# Mutating a minibinder against a Streptomyces nucleic acid-binding protein

The target is a nucleic acid-binding protein from an unclassified Streptomyces, possibly one domain of it.

Target sequence: MATTYEFPSDLLAGQEELHQVRAELSALLKRLPWSVEPREGFSDDTGWRKVERPASPGWTADEQAEVEKLRRREHELAVFVSTHRFWSEVATPDRPEARSKLKHAHAEPPREHP

Starting binder sequence: SKKERIRRTLRKIMEIAEPEFVFDFAYIMYNLAGEDDEMAYKVLQMLKEEVEEGPVVKKEEILELLDEVEEILKE

Every structure and outcome here comes from computational prediction, with no assay behind it.

Mutant 1. Against the starting design, M46->F/P55->F is predicted to make a far poorer binder. The binder's M46, in helix 3, rests against target T83, while its loop residue P55 only grazes target P93 and P96. The mutant cannot be placed reliably on the target. A rigid ring may fit badly where flexible methionine sat, or losing proline may reshape the loop.

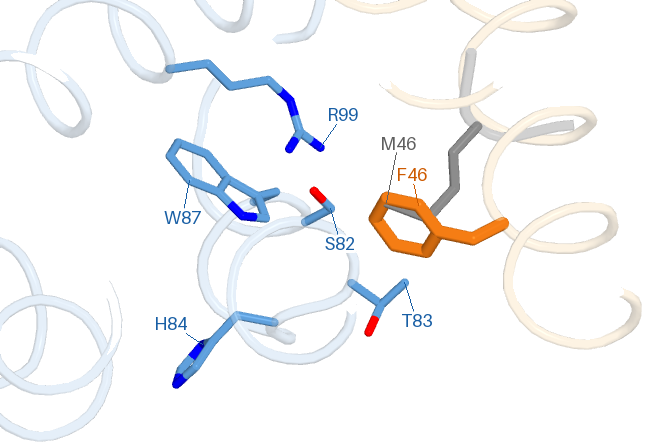
M46->F near target S82, T83 and W87, with the old side chain gray, the new one orange and target residues blue. Only one of the repeated predictions is pictured each time, with dashes for its possible hydrogen bonds; the text follows the consensus of the predictions, so the two can differ.

Mutant 2. What E20->L/F25->L produces is much weaker predicted binding, with no dependable docking arrangement. In binder helix 2, E20 forms a salt bridge with target K103, and F25 lies against target S82 and R99. Leucine supplies neither the charge nor the broad aromatic face, so either loss could be responsible.

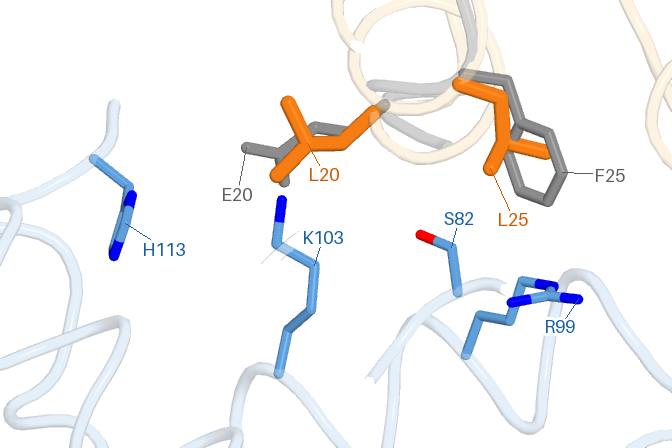
E20->L/F25->L laid onto the earlier pose, with target S82, R99 and K103.

Mutant 3. With I28->W/L32->F/E49->L, the binder is expected to fall far short of the starting design. Its I28, L32 and E49 originally touch target A78, H75 and T92, respectively, but the mutant's placement is uncertain. Larger rings on helix 2 may crowd the target helix, though the lost charge on helix 3 could also matter.

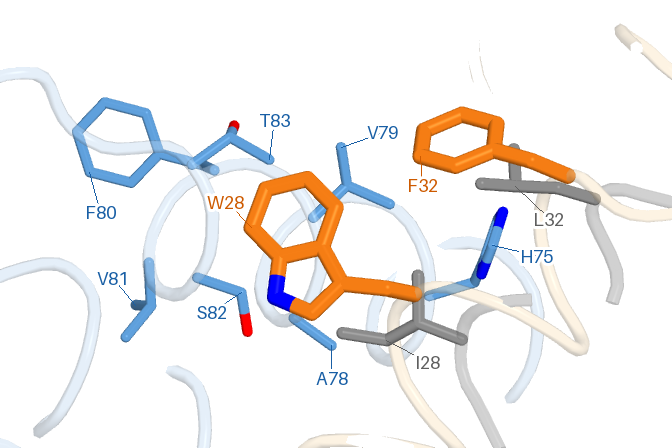
I28->W/L32->F laid onto the earlier pose, with target H75, A78 and V79.

Mutant 4. The mutations modeled here are E20->D/E50->N, and they appear to impair binding severely, leaving no trustworthy complex. Binder E20 pairs with target K103, and binder E50, in helix 3, with target R95 and R99. Aspartate keeps the charge but shortens the reach, while asparagine is both shorter and neutral, so both sets of salt bridges may suffer.

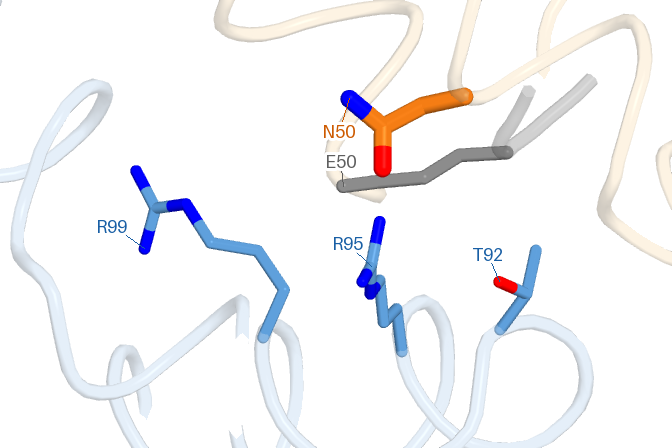
E50->N beside target T92, R95 and R99.

Mutant 5. Grafting I28->L/L32->I onto the starting design improves its predicted grip, and both mutations are carried forward. In helix 2, L28 keeps isoleucine's contact with target A78 and also reaches target V79. Binder position 32 loses its contact with target H75 and has no steady partner at this stage. Leucine branches farther from the backbone, which may suit the small hydrophobic patch, but neither mutation is tested alone.

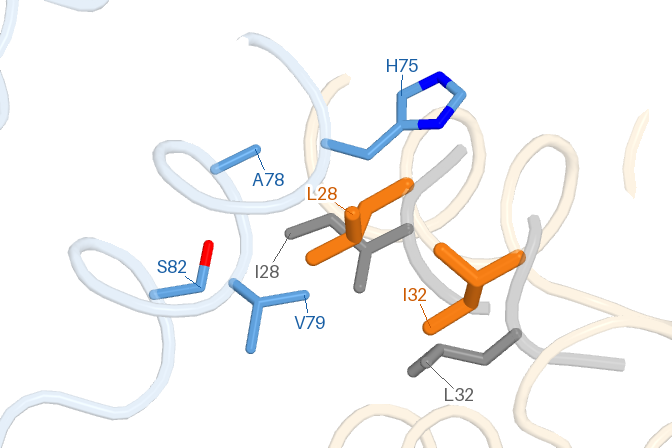
I28->L/L32->I with target H75, A78, V79 and S82.

Mutant 6. Against the best design so far, T9->A is predicted to leave a much poorer binder that has no reliable placement. T9 sits in binder helix 1 without any steady target contact, so the contacts do not explain this result.

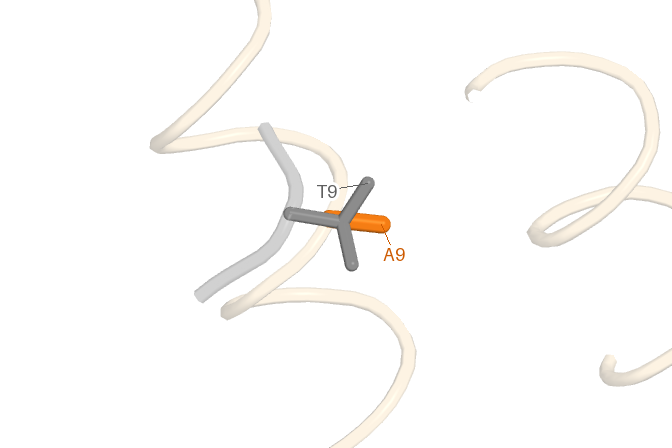
T9->A, with no target residue close enough to draw.

Mutant 7. F25->E/E50->D produces far weaker computed binding and an unresolved complex. Binder F25 lies against target S82 and R99, while binder E50 touches target T92 and pairs with R95 and R99. An extra acid near arginines looks attractive, but it may not repay the loss of the ring, and aspartate may be too short to keep the salt bridges.

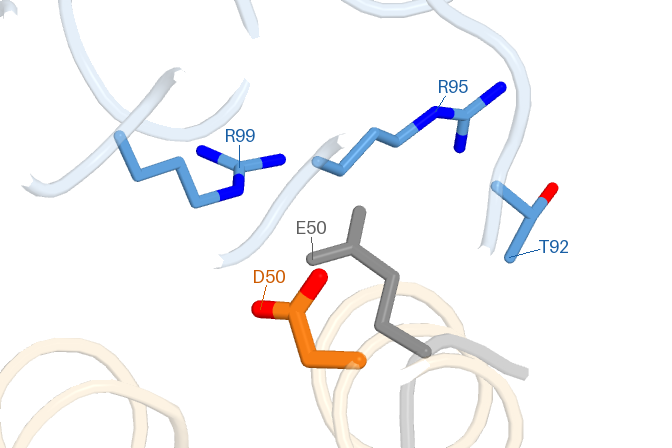
E50->D laid onto the earlier pose, with target T92, R95 and R99.

Mutant 8. Carrying F21->W/L28->I, the binder is predicted to underperform the best design so far by a wide margin. In helix 2, F21 covers target P96 and R99, and L28 covers target A78 and V79; the new contacts cannot be trusted. Tryptophan may be too bulky, and returning to isoleucine may give up the contact with target V79.

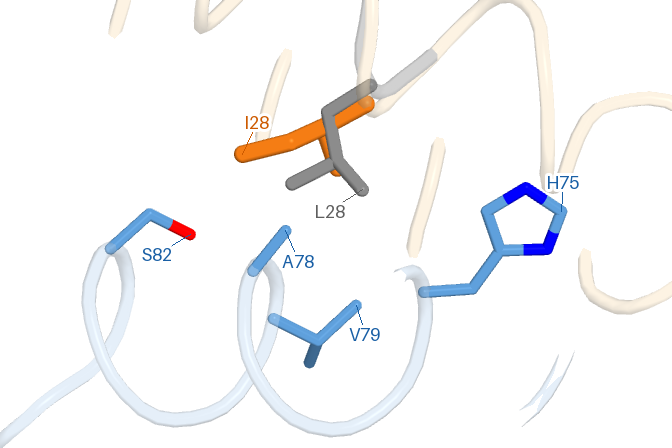
L28->I with target H75, A78, V79 and S82.

Mutant 9. Modeled alone, E53->D appears to impair binding greatly. E53, in binder helix 3, leans on target T92, whereas the mutant finds no convincing position. Since the charge is unchanged, geometry is the likelier cause: the shorter side chain offers less carbon for packing and holds its charge nearer the backbone. Aspartate also favors helices less.

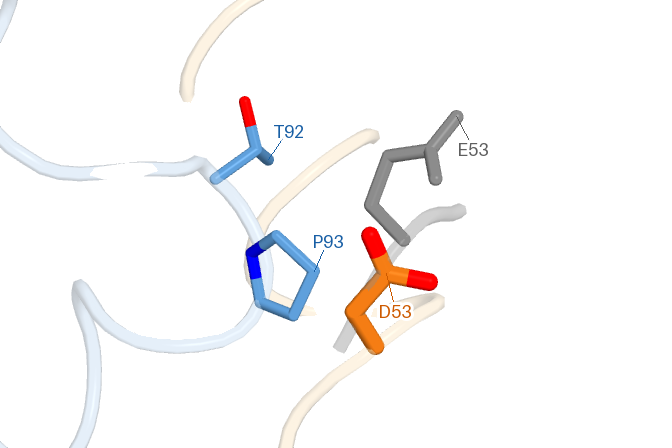
E53->D beside target T92 and P93.

Mutant 10. Introducing E53->A into the best design so far tightens its predicted hold, and the mutation is kept. Where glutamate touched only target T92 in the preceding design, alanine nestles against both T92 and P93. Set beside the aspartate result, this suggests that shortening helps when the side chain is also nonpolar and comfortable in a helix.

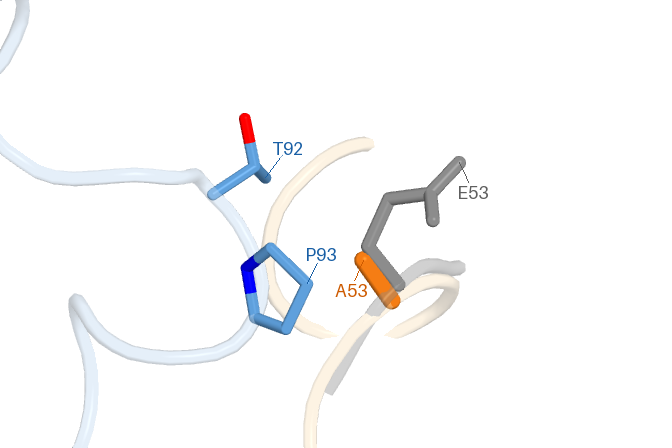
E53->A beside target T92 and P93.

Mutant 11. Against the best design so far, E61->K is predicted to leave binding about the same, and it is not adopted. Neither residue at this position in binder helix 4 makes steady contact with the target, which probably explains why reversing the charge matters so little.

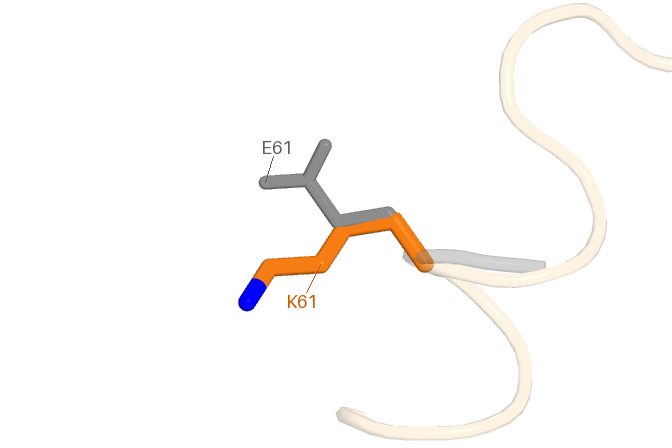
E61->K, with no target residue near enough to show.

Mutant 12. What N31->D produces is much weaker modeled binding. N31, in binder helix 2, rests on target H75. Aspartate keeps that contact and gains a salt bridge to target R71, but it also brings negative charge close to target E74. Repulsion plausibly outweighs the new pairing, a reason to inspect every neighbor of an added charge.

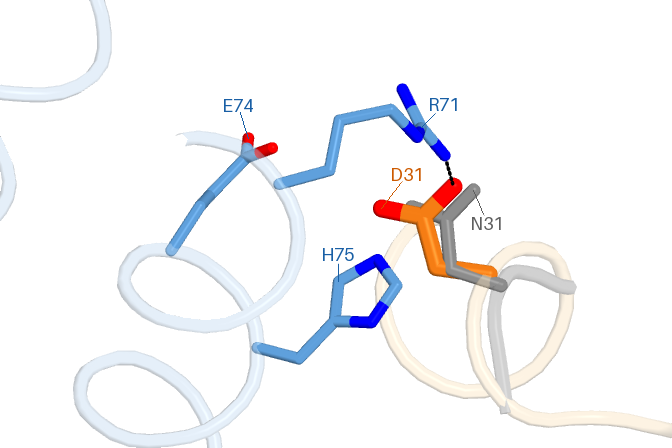
N31->D among target R71, E74 and H75.

Mutant 13. With K2->R/E4->M/G54->V, the binder is expected to outperform the best design so far, and all three mutations are kept. Binder positions 2 and 4, in helix 1, have no steady target contact before or after. In the loop, G54 only brushes target P93 and P96, whereas valine settles against both rings. Elsewhere, binder E20 gains a hydrogen bond to target S100, while binder F21 loses contact with target R99, F25 loses target S82, and E50 loses its salt bridge to target R95. The added hydrophobic packing is a plausible source of the gain, although no mutant isolates it.

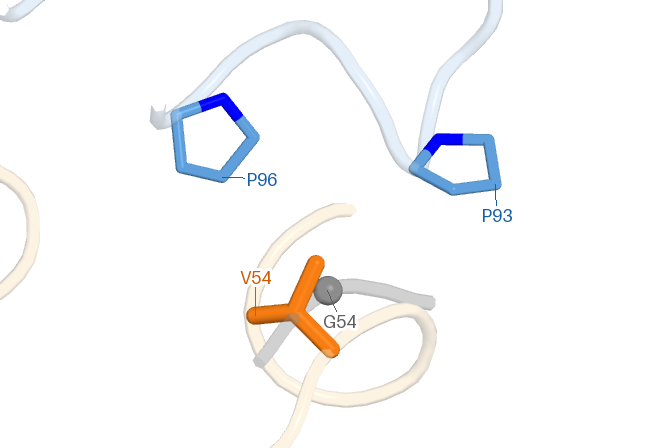
G54->V beside target P93 and P96.

Mutant 14. The combination modeled here is D24->V/N31->Y/M39->F, and it appears to damage binding badly, with no credible docking. Binder D24 pairs with target K103, N31 touches target H75, and M39, in helix 3, meets target V79. Valine cannot form the salt bridge and the two rings may crowd their neighbors, but these effects cannot be separated.

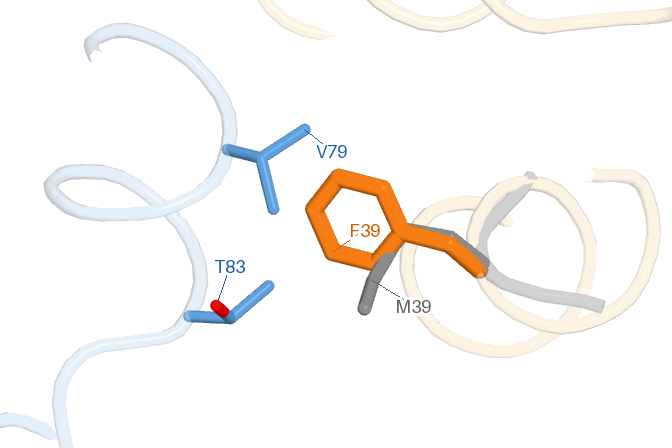
M39->F laid onto the earlier pose, with target V79 and T83.

Mutant 15. Grafting E20->L/D24->V/N31->L onto the best design so far greatly loosens its predicted grip and leaves its position uncertain. Binder E20 and D24 both pair with target K103, E20 also hydrogen-bonds to target S100 and H104, and N31 rests on target H75. Hydrophobic replacements along helix 2 probably leave these polar target groups without partners.

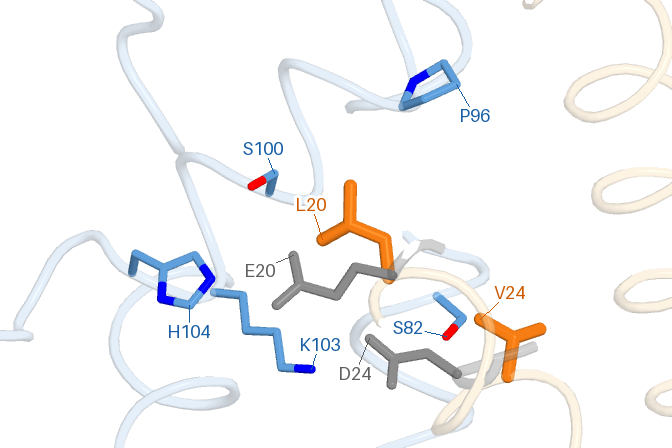
E20->L/D24->V laid onto the earlier pose, with target S100, K103 and H104.

Mutant 16. Against the best design so far, I32->E/E49->L/A53->L is predicted to give a far poorer binder with no reliable bound arrangement. By now binder I32 touches target V79, E49 skims target T92 and R95, and A53 fits against target T92 and P93. A charge beside valine may be costly, and leucine may overfill alanine's place, though neither is tested separately.

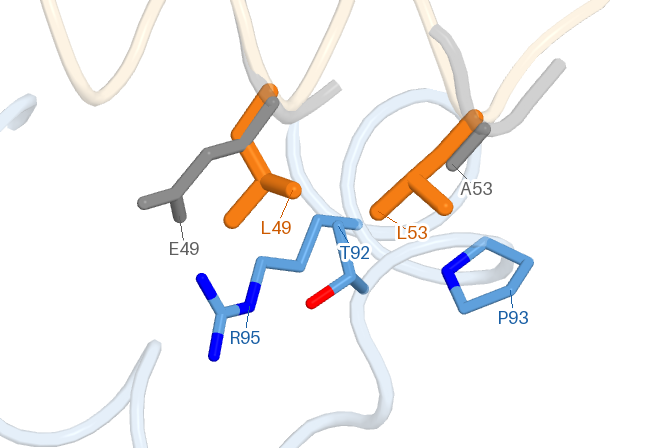
E49->L/A53->L laid onto the earlier pose, with target T92, P93 and R95.

The best design overall is mutant 13, which carries K2->R/E4->M/I28->L/L32->I/E53->A/G54->V. It is predicted to bind far better than the starting design, and its interface is modeled with confidence.

Final binder sequence: SRKMRIRRTLRKIMEIAEPEFVFDFAYLMYNIAGEDDEMAYKVLQMLKEEVEAVPVVKKEEILELLDEVEEILKE

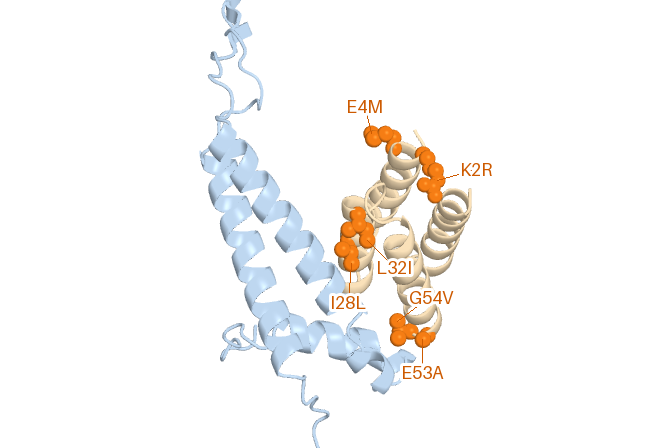
The whole final complex, with the target pale blue, the binder pale orange and side chains that differ from the start as orange spheres.

The predictions favor a binder that meets this target's basic residues with acids: binder E20 and D24 at target K103, and binder E50 at target R99. They also favor nonpolar side chains of moderate size, with binder L28, I32 and M39 around target V79, and M46 on target T83. Binder F21 and F25 supply rings against target P96 and R99, and neutral N31 suits target H75. Around target T92, P93 and P96, the preference is for compact hydrophobic residues, binder A53 and V54.

The predictions disfavor aspartate at binder positions 31 and 53 and alanine at position 9, each tested alone. On the less direct evidence of combined mutations, they also argue against shortening or neutralizing the salt-bridging acids, replacing F25, and putting larger aromatic rings into the existing packing sites.